The target, a bacterial GIY-YIG domain-containing protein: MRVGITVYVLRSKLTGKRYVGITNDLPRRLREHQSKASKAGQLLGEFEVLRQEHFASHEAARSREKFLKSGQGRKWLDEQYGTGPARGG

The starting antibody Fv: VH: QVQLVQSGAEVKKPGSSVKVSCKASGGSLNDFGVSWVRQAPGQGLEWMGGIIPIFGMTNYAQKFQGRVTITADESTSTAYMELSSLRSEDTAVYYCARADMLFSGGRPIPSYALDIWGQGTTVTVSS VL: QSALTQPASVSASPGQSITISCTGTSSDIGYRNLVSWYQQHPGKAPKLLIFDVNRRASGVSHRFSGSKSGNTASLTISGLQAEDEADYYCASDTRSGSLVFGTGTKVTVL

This is the structural model for those sequences.
Amino acid sequence: MRVGITVYVLRSKLTGKRYVGITNDLPRRLREHQSKASKAGQLLGEFEVLRQEHFASHEAARSREKFLKSGQGRKWLDEQYGTGPARGG
Amino acid sequence: QVQLVQSGAEVKKPGSSVKVSCKASGGSLNDFGVSWVRQAPGQGLEWMGGIIPIFGMTNYAQKFQGRVTITADESTSTAYMELSSLRSEDTAVYYCARADMLFSGGRPIPSYALDIWGQGTTVTVSS
Amino acid sequence: QSALTQPASVSASPGQSITISCTGTSSDIGYRNLVSWYQQHPGKAPKLLIFDVNRRASGVSHRFSGSKSGNTASLTISGLQAEDEADYYCASDTRSGSLVFGTGTKVTVL
């Protein structure tokens, strides 16, 4: 049975604003955002899932989450996803 | 880069079933949705249905409801489309295509932005 | 669920512009801004050109543009080139959560 942590990046269709999150249950967390049961969901509206990264360790996932939320991470995300549809993989 | 590779051509008799596979490489099926689209000779594109594997969600075009089953196997990164009770008018090229995930209208969409397509699988139904 | 209506064919000389219409109903084209356009050359799989009515897919020439008004979406190809000779299909999300394609338009470059 896979036990893992997902670091994910969303983008609002309306505003283009990105949200970086971390979870051990991505389907449940995305449903929470979709139903606006979270602050992020309330701010995002309709959203694309730009990226999913899967980790076996909480420590690695938290480190990656912190990077993506940093100024350098924002720059990196701009380089990957400035315009166009979300990319798989 | 994600690629979708489909199983080979099939010749089938009326009344039988066909199951076409669509293997994703360079990515995981849990990261996107898969749609199935067919095209009869000299005809247009026709959406059959799709799946979003991480939600276990499927949706089928009304025309195919009851004859089509779409599934995914995470362990092999392969999606499948099975069409039963075949008739001559089911002769077509069958495509799988990657759908980006979008949450809109209160639900995830299995047909959004079909940006990567498999090479197609020709299914010929003849007596 | 009826296919979206497109003209069967459109032709023009190189360098001209053409527009392909795609007409549906309030339950598809008119429902949301989830309209896409696909190009298909003979014997090849379709290629995504436009999504979300007017957003170009990665690597698609700026000669392609999309728009929508009411229940009709449009694809415009400017500066027509020989390689644009192909079949073009619109597609739309529907209220029932399905996807519906248009009837297809053959573009001929004279």

The site joined a helical patch (Leu26, Pro27, Leu30, Arg31, Gln34) to strand residues (Arg11, Phe47, Glu48, Val49, Gln52, His54) and loop residues (Lys13, Gly45, Glu46). Target residues carry no prefix here, while H: and L: mark the antibody's heavy and light chains, each numbered sequentially. Initially, CDR-H2 rested on the helix, CDR-H3 paired its backbone with Phe47 and Val49, and the light chain formed salt bridges with Lys13, Glu46 and Glu48.

All structures and outcomes below are computed predictions, plausible but untested by experiment. Each design was built from, and compared with, the best one so far, called the baseline.

The first design put lysine in place of H:Arg98 and isoleucine in place of H:Phe103. Under these substitutions, predicted binding was better. Isoleucine kept the backbone hydrogen bond to Phe47 and the packing against Gln34 and Phe47, although it gave up Leu30 and Val49. Nearby, H:Leu102 reached Glu46, and H:Ser104 traded its hydrogen bond to Glu46 for a backbone one to Gln34. The smaller side chain may have let the loop settle, though H:Lys98, without lasting target contact, could have helped indirectly. Both substitutions were kept.

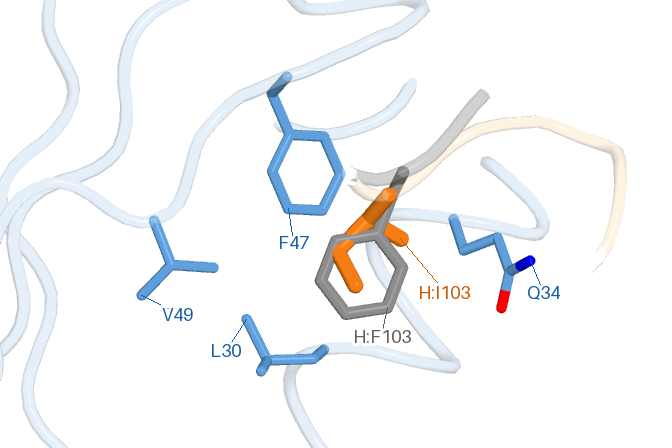
Isoleucine (orange) in place of H:Phe103 (gray), with target residues Leu30, Gln34, Phe47 and Val49 in blue. These views use one predicted model apiece and draw its polar contacts as dashes; some don't hold up in repeat predictions, and the text doesn't count them.

Next came glycine in place of H:Ala99, proline in place of H:Asp100 and isoleucine in place of H:Met101. The modelled result was a probable gain in affinity. H:Ile101 preserved the backbone pairing and packing with Val49, H:Pro100 grazed Glu48, and the backbone of H:Asn30 gained a hydrogen bond to Gln52, although H:Phe55 lost Arg31. Branched isoleucine suits an extended strand, and removing an acid near Glu48 may also have helped. This became the baseline.

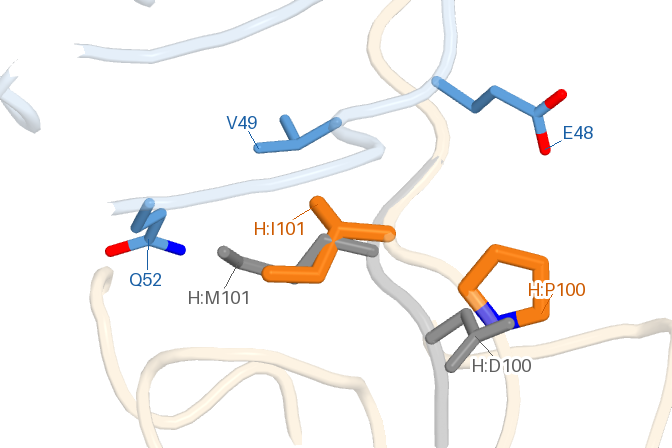
Isoleucine in place of H:Met101 and proline in place of H:Asp100, with Glu48, Val49 and Gln52.

Threonine in place of H:Ser28, with phenylalanine in place of H:Ile52, reduced predicted affinity. The threonine only brushed His54, and neither residue at H:52 engaged the target. H:Ser104 switched its hydrogen bonding from Gln34 back to Glu46, but such small shifts did not clearly explain the loss. The baseline stood.

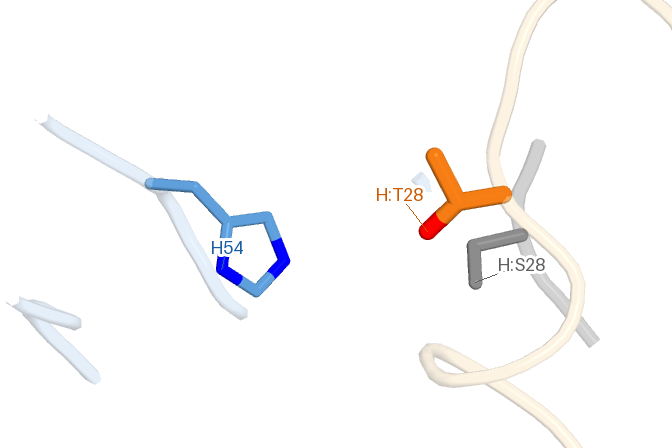
Threonine in place of H:Ser28, with His54.

With histidine in place of H:Phe55, asparagine in place of H:Leu102 and phenylalanine in place of H:Tyr112, predicted binding was far worse. The complex could not be modelled reliably, leaving only the old contacts as evidence. H:Phe55 had covered Pro27 and Leu30, H:Leu102 had lain against Lys13, and H:Tyr112 had hydrogen-bonded to that lysine. Making two nonpolar contacts polar while deleting the tyrosine hydroxyl plausibly weakened both regions. None was kept.

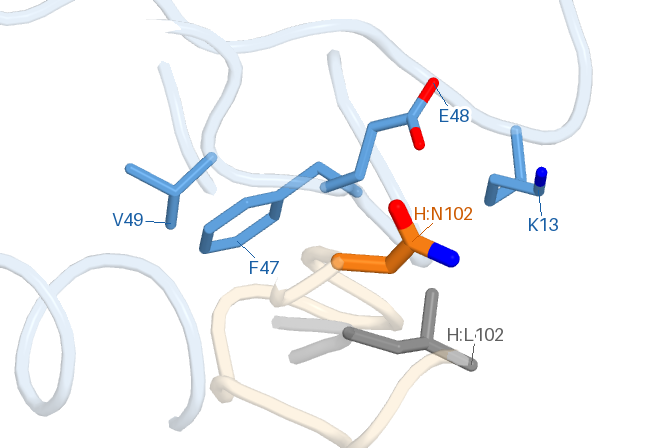
Asparagine in place of H:Leu102, overlaid on the baseline pose, with Lys13, Phe47, Glu48 and Val49.

For proline in place of H:Ile54, serine in place of H:Gly106 and aspartate in place of H:Tyr112, the prediction was a large loss in affinity. No dependable binding arrangement emerged. Proline may have distorted the loop where isoleucine had met Leu26 and Pro27, and aspartate would have brought negative charge near Glu48. The glycine had only skimmed Gln34. The design was set aside.

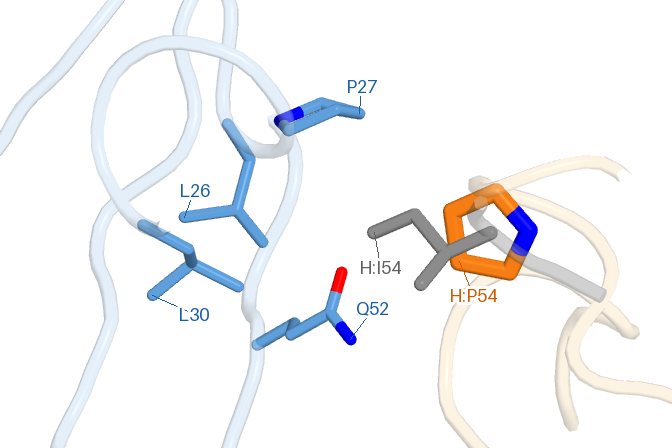
Proline in place of H:Ile54, with Leu26, Pro27, Leu30 and Gln52.

Tyrosine in place of both H:Asp31 and H:Pro100, glutamate in place of H:Leu102 and arginine in place of H:Ile103 sharply reduced predicted affinity. The antibody's placement became uncertain. The first two positions had made only glancing contacts, whereas H:Leu102 had packed against Lys13 and H:Ile103 against Gln34 and Phe47. Burying two charges there would probably be costly, since both must shed water. The baseline was unchanged.

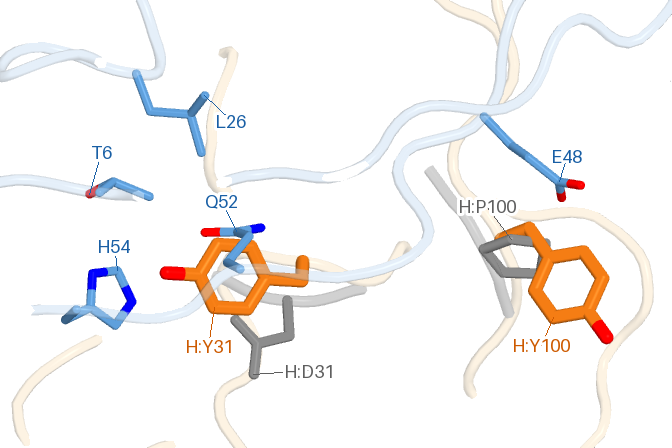
Tyrosines in place of H:Asp31 and H:Pro100, overlaid on the baseline pose, with Thr6, Leu26, Glu48, Gln52 and His54.

Another design carried leucine in place of H:Ile54, threonine in place of H:Pro108, isoleucine in place of H:Pro110 and alanine in place of L:Thr94. Computed binding was better. H:Leu54 still covered Leu26 and Pro27, and H:Thr108 made a backbone hydrogen bond to Gln34, which proline had merely brushed. The other two had no lasting target contact. Packing also spread, with H:Phe55 reaching Arg31, H:Leu102 reaching Phe47 and H:Ile103 reaching Leu30. Removing two prolines may have freed CDR-H3 to fit more closely. All four substitutions entered the baseline.

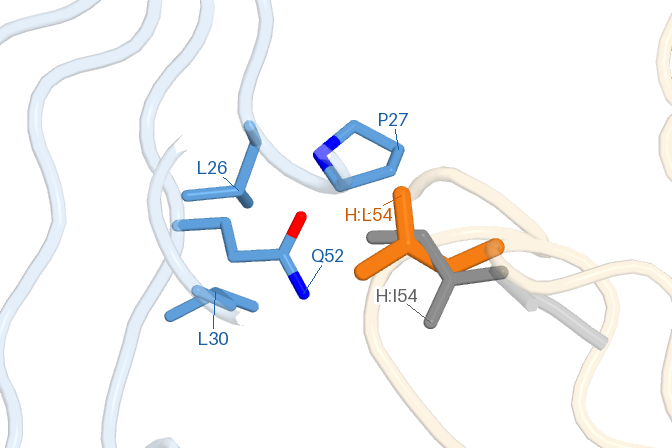
Leucine in place of H:Ile54, with Leu26, Pro27, Leu30 and Gln52.

Aspartate in place of H:Phe55 and asparagine in place of H:Ser111 gave a large expected loss in affinity. The phenyl ring had spanned Pro27, Leu30 and Arg31, and aspartate held none of them, not even the oppositely charged arginine. Since H:111 made no stable contact in either form, the uncovered helix was the likelier cause. Both were discarded.

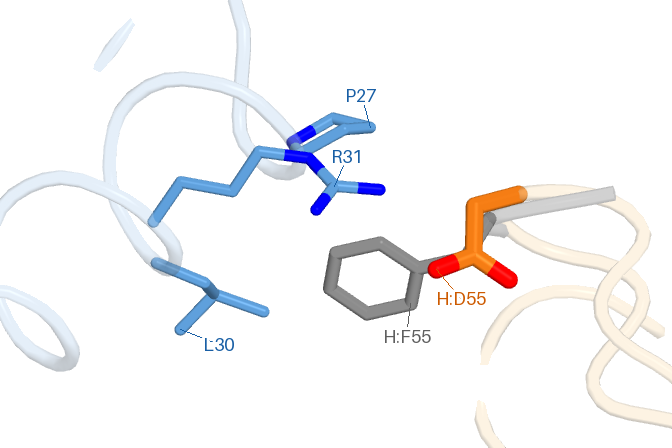
Aspartate in place of H:Phe55, with Pro27, Leu30 and Arg31.

Arginine in place of H:Asn30, isoleucine in place of H:Leu102 and glycine in place of L:Asp52 reduced modelled affinity. Arginine kept the hydrogen bond to Gln52, which came from the backbone. Isoleucine retained Lys13, Glu46 and Glu48 but lost Phe47, while glycine abolished the salt bridge to Lys13. H:Tyr112 also lost its hydrogen bond to Glu48. Any of these losses could have contributed, and the baseline remained.

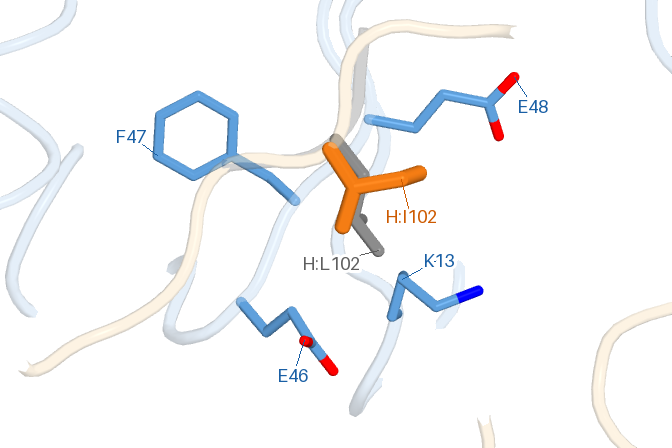
Isoleucine in place of H:Leu102, with Lys13, Glu46, Phe47 and Glu48.

With glutamine in place of H:Leu54, proline in place of H:Ile101 and phenylalanine in place of H:Ile109, predicted binding was much worse. No trustworthy structure resulted. Proline lacks an amide hydrogen and may have broken the backbone pairing with Val49, while glutamine offered a polar group to nonpolar Leu26 and Pro27. H:Ile109 had been marginal, just reaching Arg31 and Gln34. Nothing was carried forward.

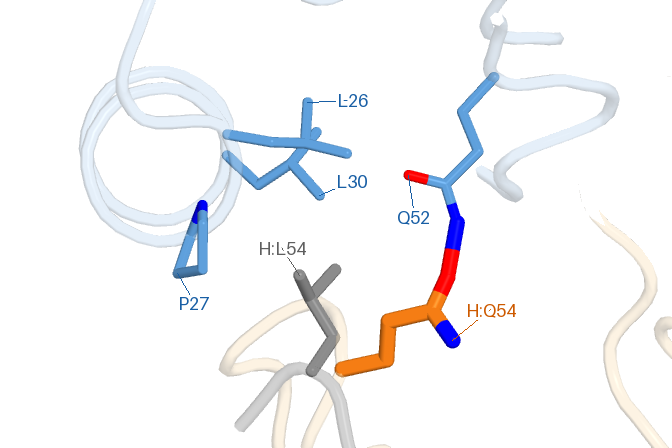
Glutamine in place of H:Leu54, with Leu26, Pro27, Leu30 and Gln52.

For threonine in place of H:Ile52 and phenylalanine in place of both H:Ile101 and H:Ile103, the prediction was a steep fall in affinity. The contacts did not explain it: both backbone pairings survived, H:Phe103 added Arg31, and H:52 stayed off the target. Two rings may have crowded the loop, or threonine may have weakened support within CDR-H2. The isoleucines stayed.

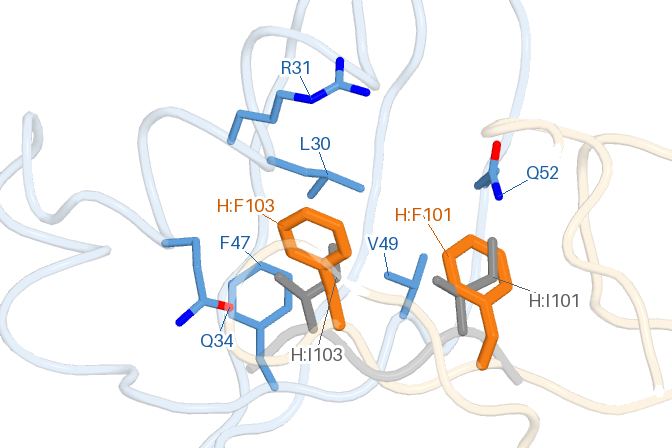
Phenylalanines in place of H:Ile101 and H:Ile103, with Leu30, Arg31, Gln34, Phe47, Val49 and Gln52.

Serine in place of H:Asp31, alanine in place of H:Tyr112, tyrosine in place of L:Leu34 and glutamate in place of L:Asp52 greatly reduced computed affinity. Alanine removed the hydrogen bonds to Lys13 and Glu48, serine loosened contact with Gln52, and H:Leu102 lost Glu46 and Phe47. L:Glu52 still bridged to Lys13 but approached the like-charged Glu48. New packing and a hydrogen bond between L:Tyr34 and Glu46 apparently could not compensate, and the design was dropped.

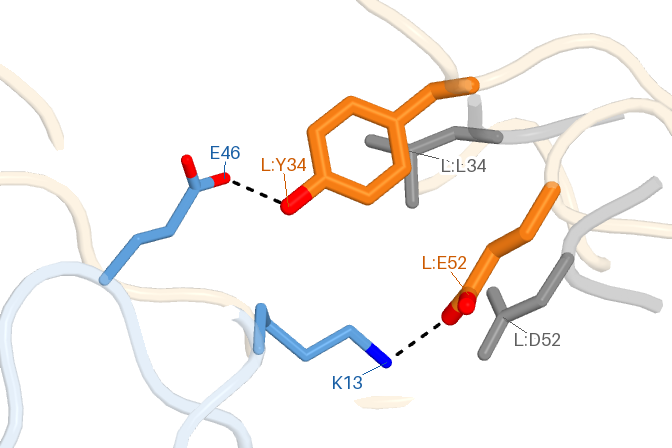
Glutamate in place of L:Asp52 and tyrosine in place of L:Leu34, with Lys13 and Glu46.

With threonine in place of H:Ser28, aspartate in place of H:Thr108 and tryptophan in place of H:Tyr112, predicted binding was essentially unaffected. H:Thr28 made no lasting contact, and aspartate preserved the backbone hydrogen bond to Gln34. Tryptophan packed against Lys13 and Glu48 where tyrosine had hydrogen-bonded, perhaps a roughly even exchange. The baseline was retained.

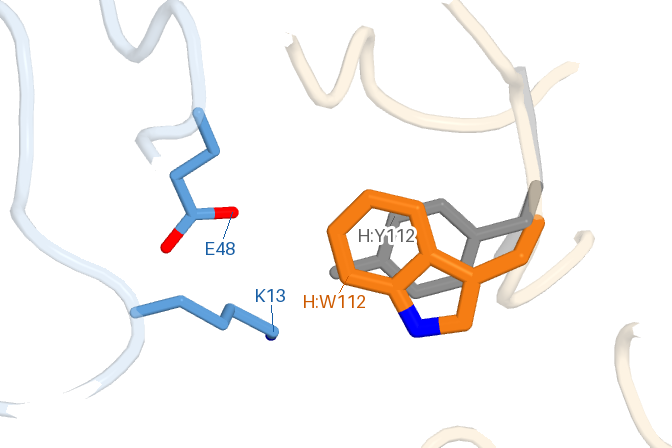
Tryptophan in place of H:Tyr112, with Lys13 and Glu48.

Methionine in place of H:Ile103 and glutamate in place of L:Asp52 were modelled as a probable loss in affinity. Methionine reproduced the contacts of isoleucine, although its flexible chain may cost more to immobilize. The longer acid again kept the Lys13 salt bridge while coming close to Glu48, suggesting repulsion. Neither was adopted.

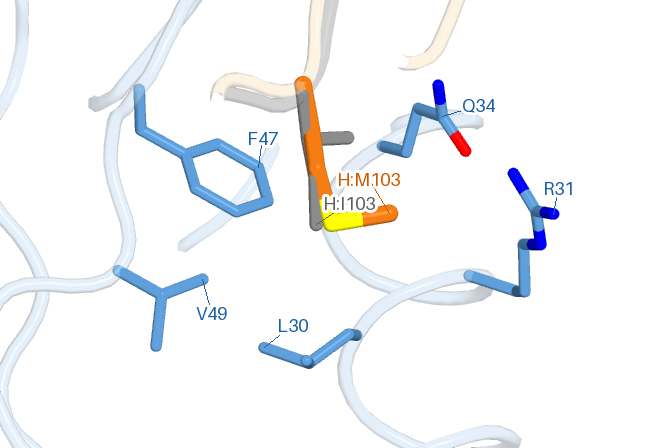
Methionine in place of H:Ile103, with Leu30, Arg31, Gln34, Phe47 and Val49.

Tyrosine in place of H:Asp31 and threonine in place of H:Leu54 strongly reduced predicted affinity. Tyrosine still packed against Gln52, but threonine lost Leu26 and scarcely reached Pro27. A short, polar side chain probably left this nonpolar patch poorly covered, and a new hydrogen bond from H:Thr108 to Gln34 did not rescue the design. The baseline held.

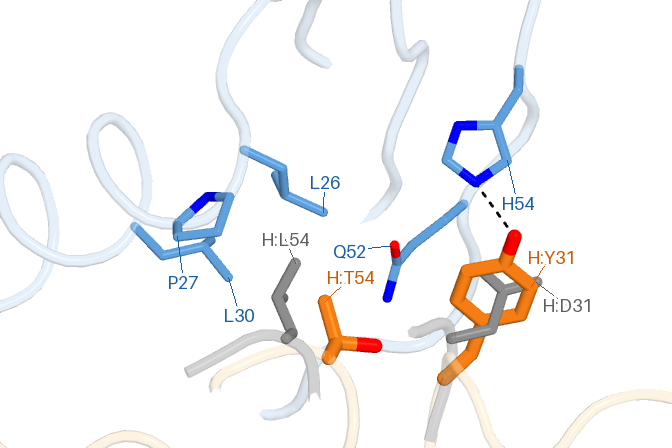
Tyrosine in place of H:Asp31 and threonine in place of H:Leu54, with Leu26, Pro27, Leu30, Gln52 and His54.

With arginine in place of H:Phe55 and alanine in place of L:Leu34, modelled binding was far worse. Arginine hydrogen-bonded to Gln34 but abandoned the packing against Pro27, Leu30 and Arg31. Alanine removed only a faint contact with Lys13, so the missing ring was again the more plausible cause. Both were rejected.

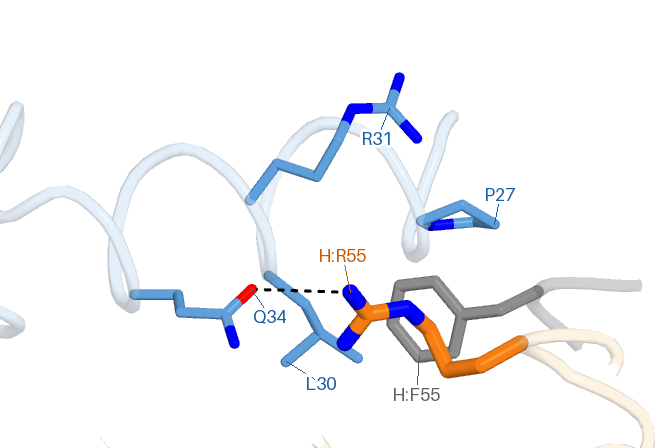
Arginine in place of H:Phe55, with Pro27, Leu30, Arg31 and Gln34.

For lysine in place of L:Arg32 and aspartate in place of L:Leu34, the prediction was a loss in affinity. Lysine maintained the salt bridge to Glu46, and aspartate added one to Lys13. However, H:Leu102 lost Phe47 and H:Tyr112 lost its hydrogen bond to Glu48. The extra ion pair may not have repaid the disturbance to its neighbors, and neither substitution was kept.

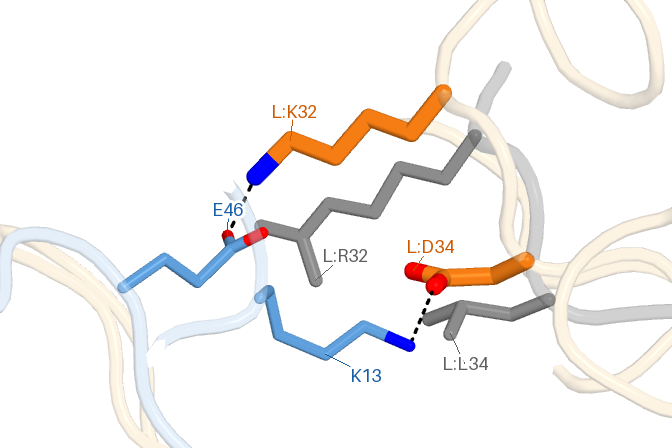
Lysine in place of L:Arg32 and aspartate in place of L:Leu34, with Lys13 and Glu46.

The best design was therefore the seventh, which had accumulated H:Leu54, H:Lys98, H:Gly99, H:Pro100, H:Ile101, H:Ile103, H:Thr108, H:Ile110 and L:Ala94. Its predicted binding was far better than at the start, with moderate confidence in the modelled interface.

Its sequence: VH: QVQLVQSGAEVKKPGSSVKVSCKASGGSLNDFGVSWVRQAPGQGLEWMGGIIPLFGMTNYAQKFQGRVTITADESTSTAYMELSSLRSEDTAVYYCAKGPILISGGRTIISYALDIWGQGTTVTVSS VL: QSALTQPASVSASPGQSITISCTGTSSDIGYRNLVSWYQQHPGKAPKLLIFDVNRRASGVSHRFSGSKSGNTASLTISGLQAEDEADYYCASDARSGSLVFGTGTKVTVL

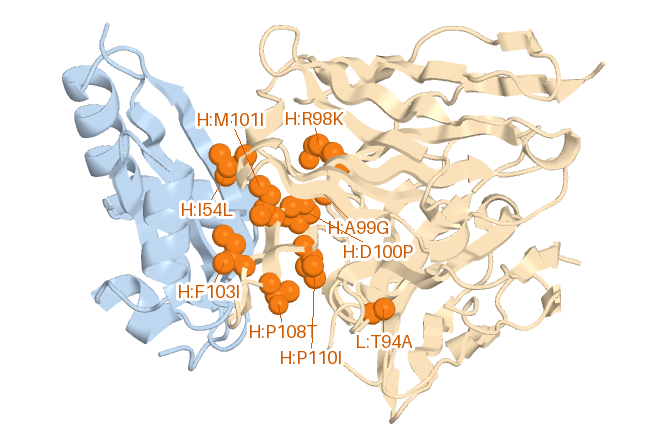
The final complex, with the target pale blue, the antibody pale orange and side chains that differ from the start as orange spheres.

Because substitutions always came in groups, the preferences of single positions remained inferences. On the helix, the predictions favored leucine or isoleucine at H:54 against Leu26 and Pro27, and phenylalanine at H:55 across Pro27, Leu30 and Arg31. Along the strand, they favored aliphatic H:Ile101, H:Leu102 and H:Ile103, with backbone pairing to Val49 and Phe47, supported by backbone hydrogen bonds from H:104 and H:108 to Gln34. At the charged edge, they favored tyrosine or tryptophan at H:112 beside Lys13 and Glu48, a short acid at L:52 for Lys13, and L:Arg32 for Glu46. They disfavored designs with polar or charged residues at H:54, H:55, H:102 or H:103, proline at H:54 or H:101, paired rings at H:101 and H:103, a small residue at H:112, or a longer acid at L:52 near Glu48.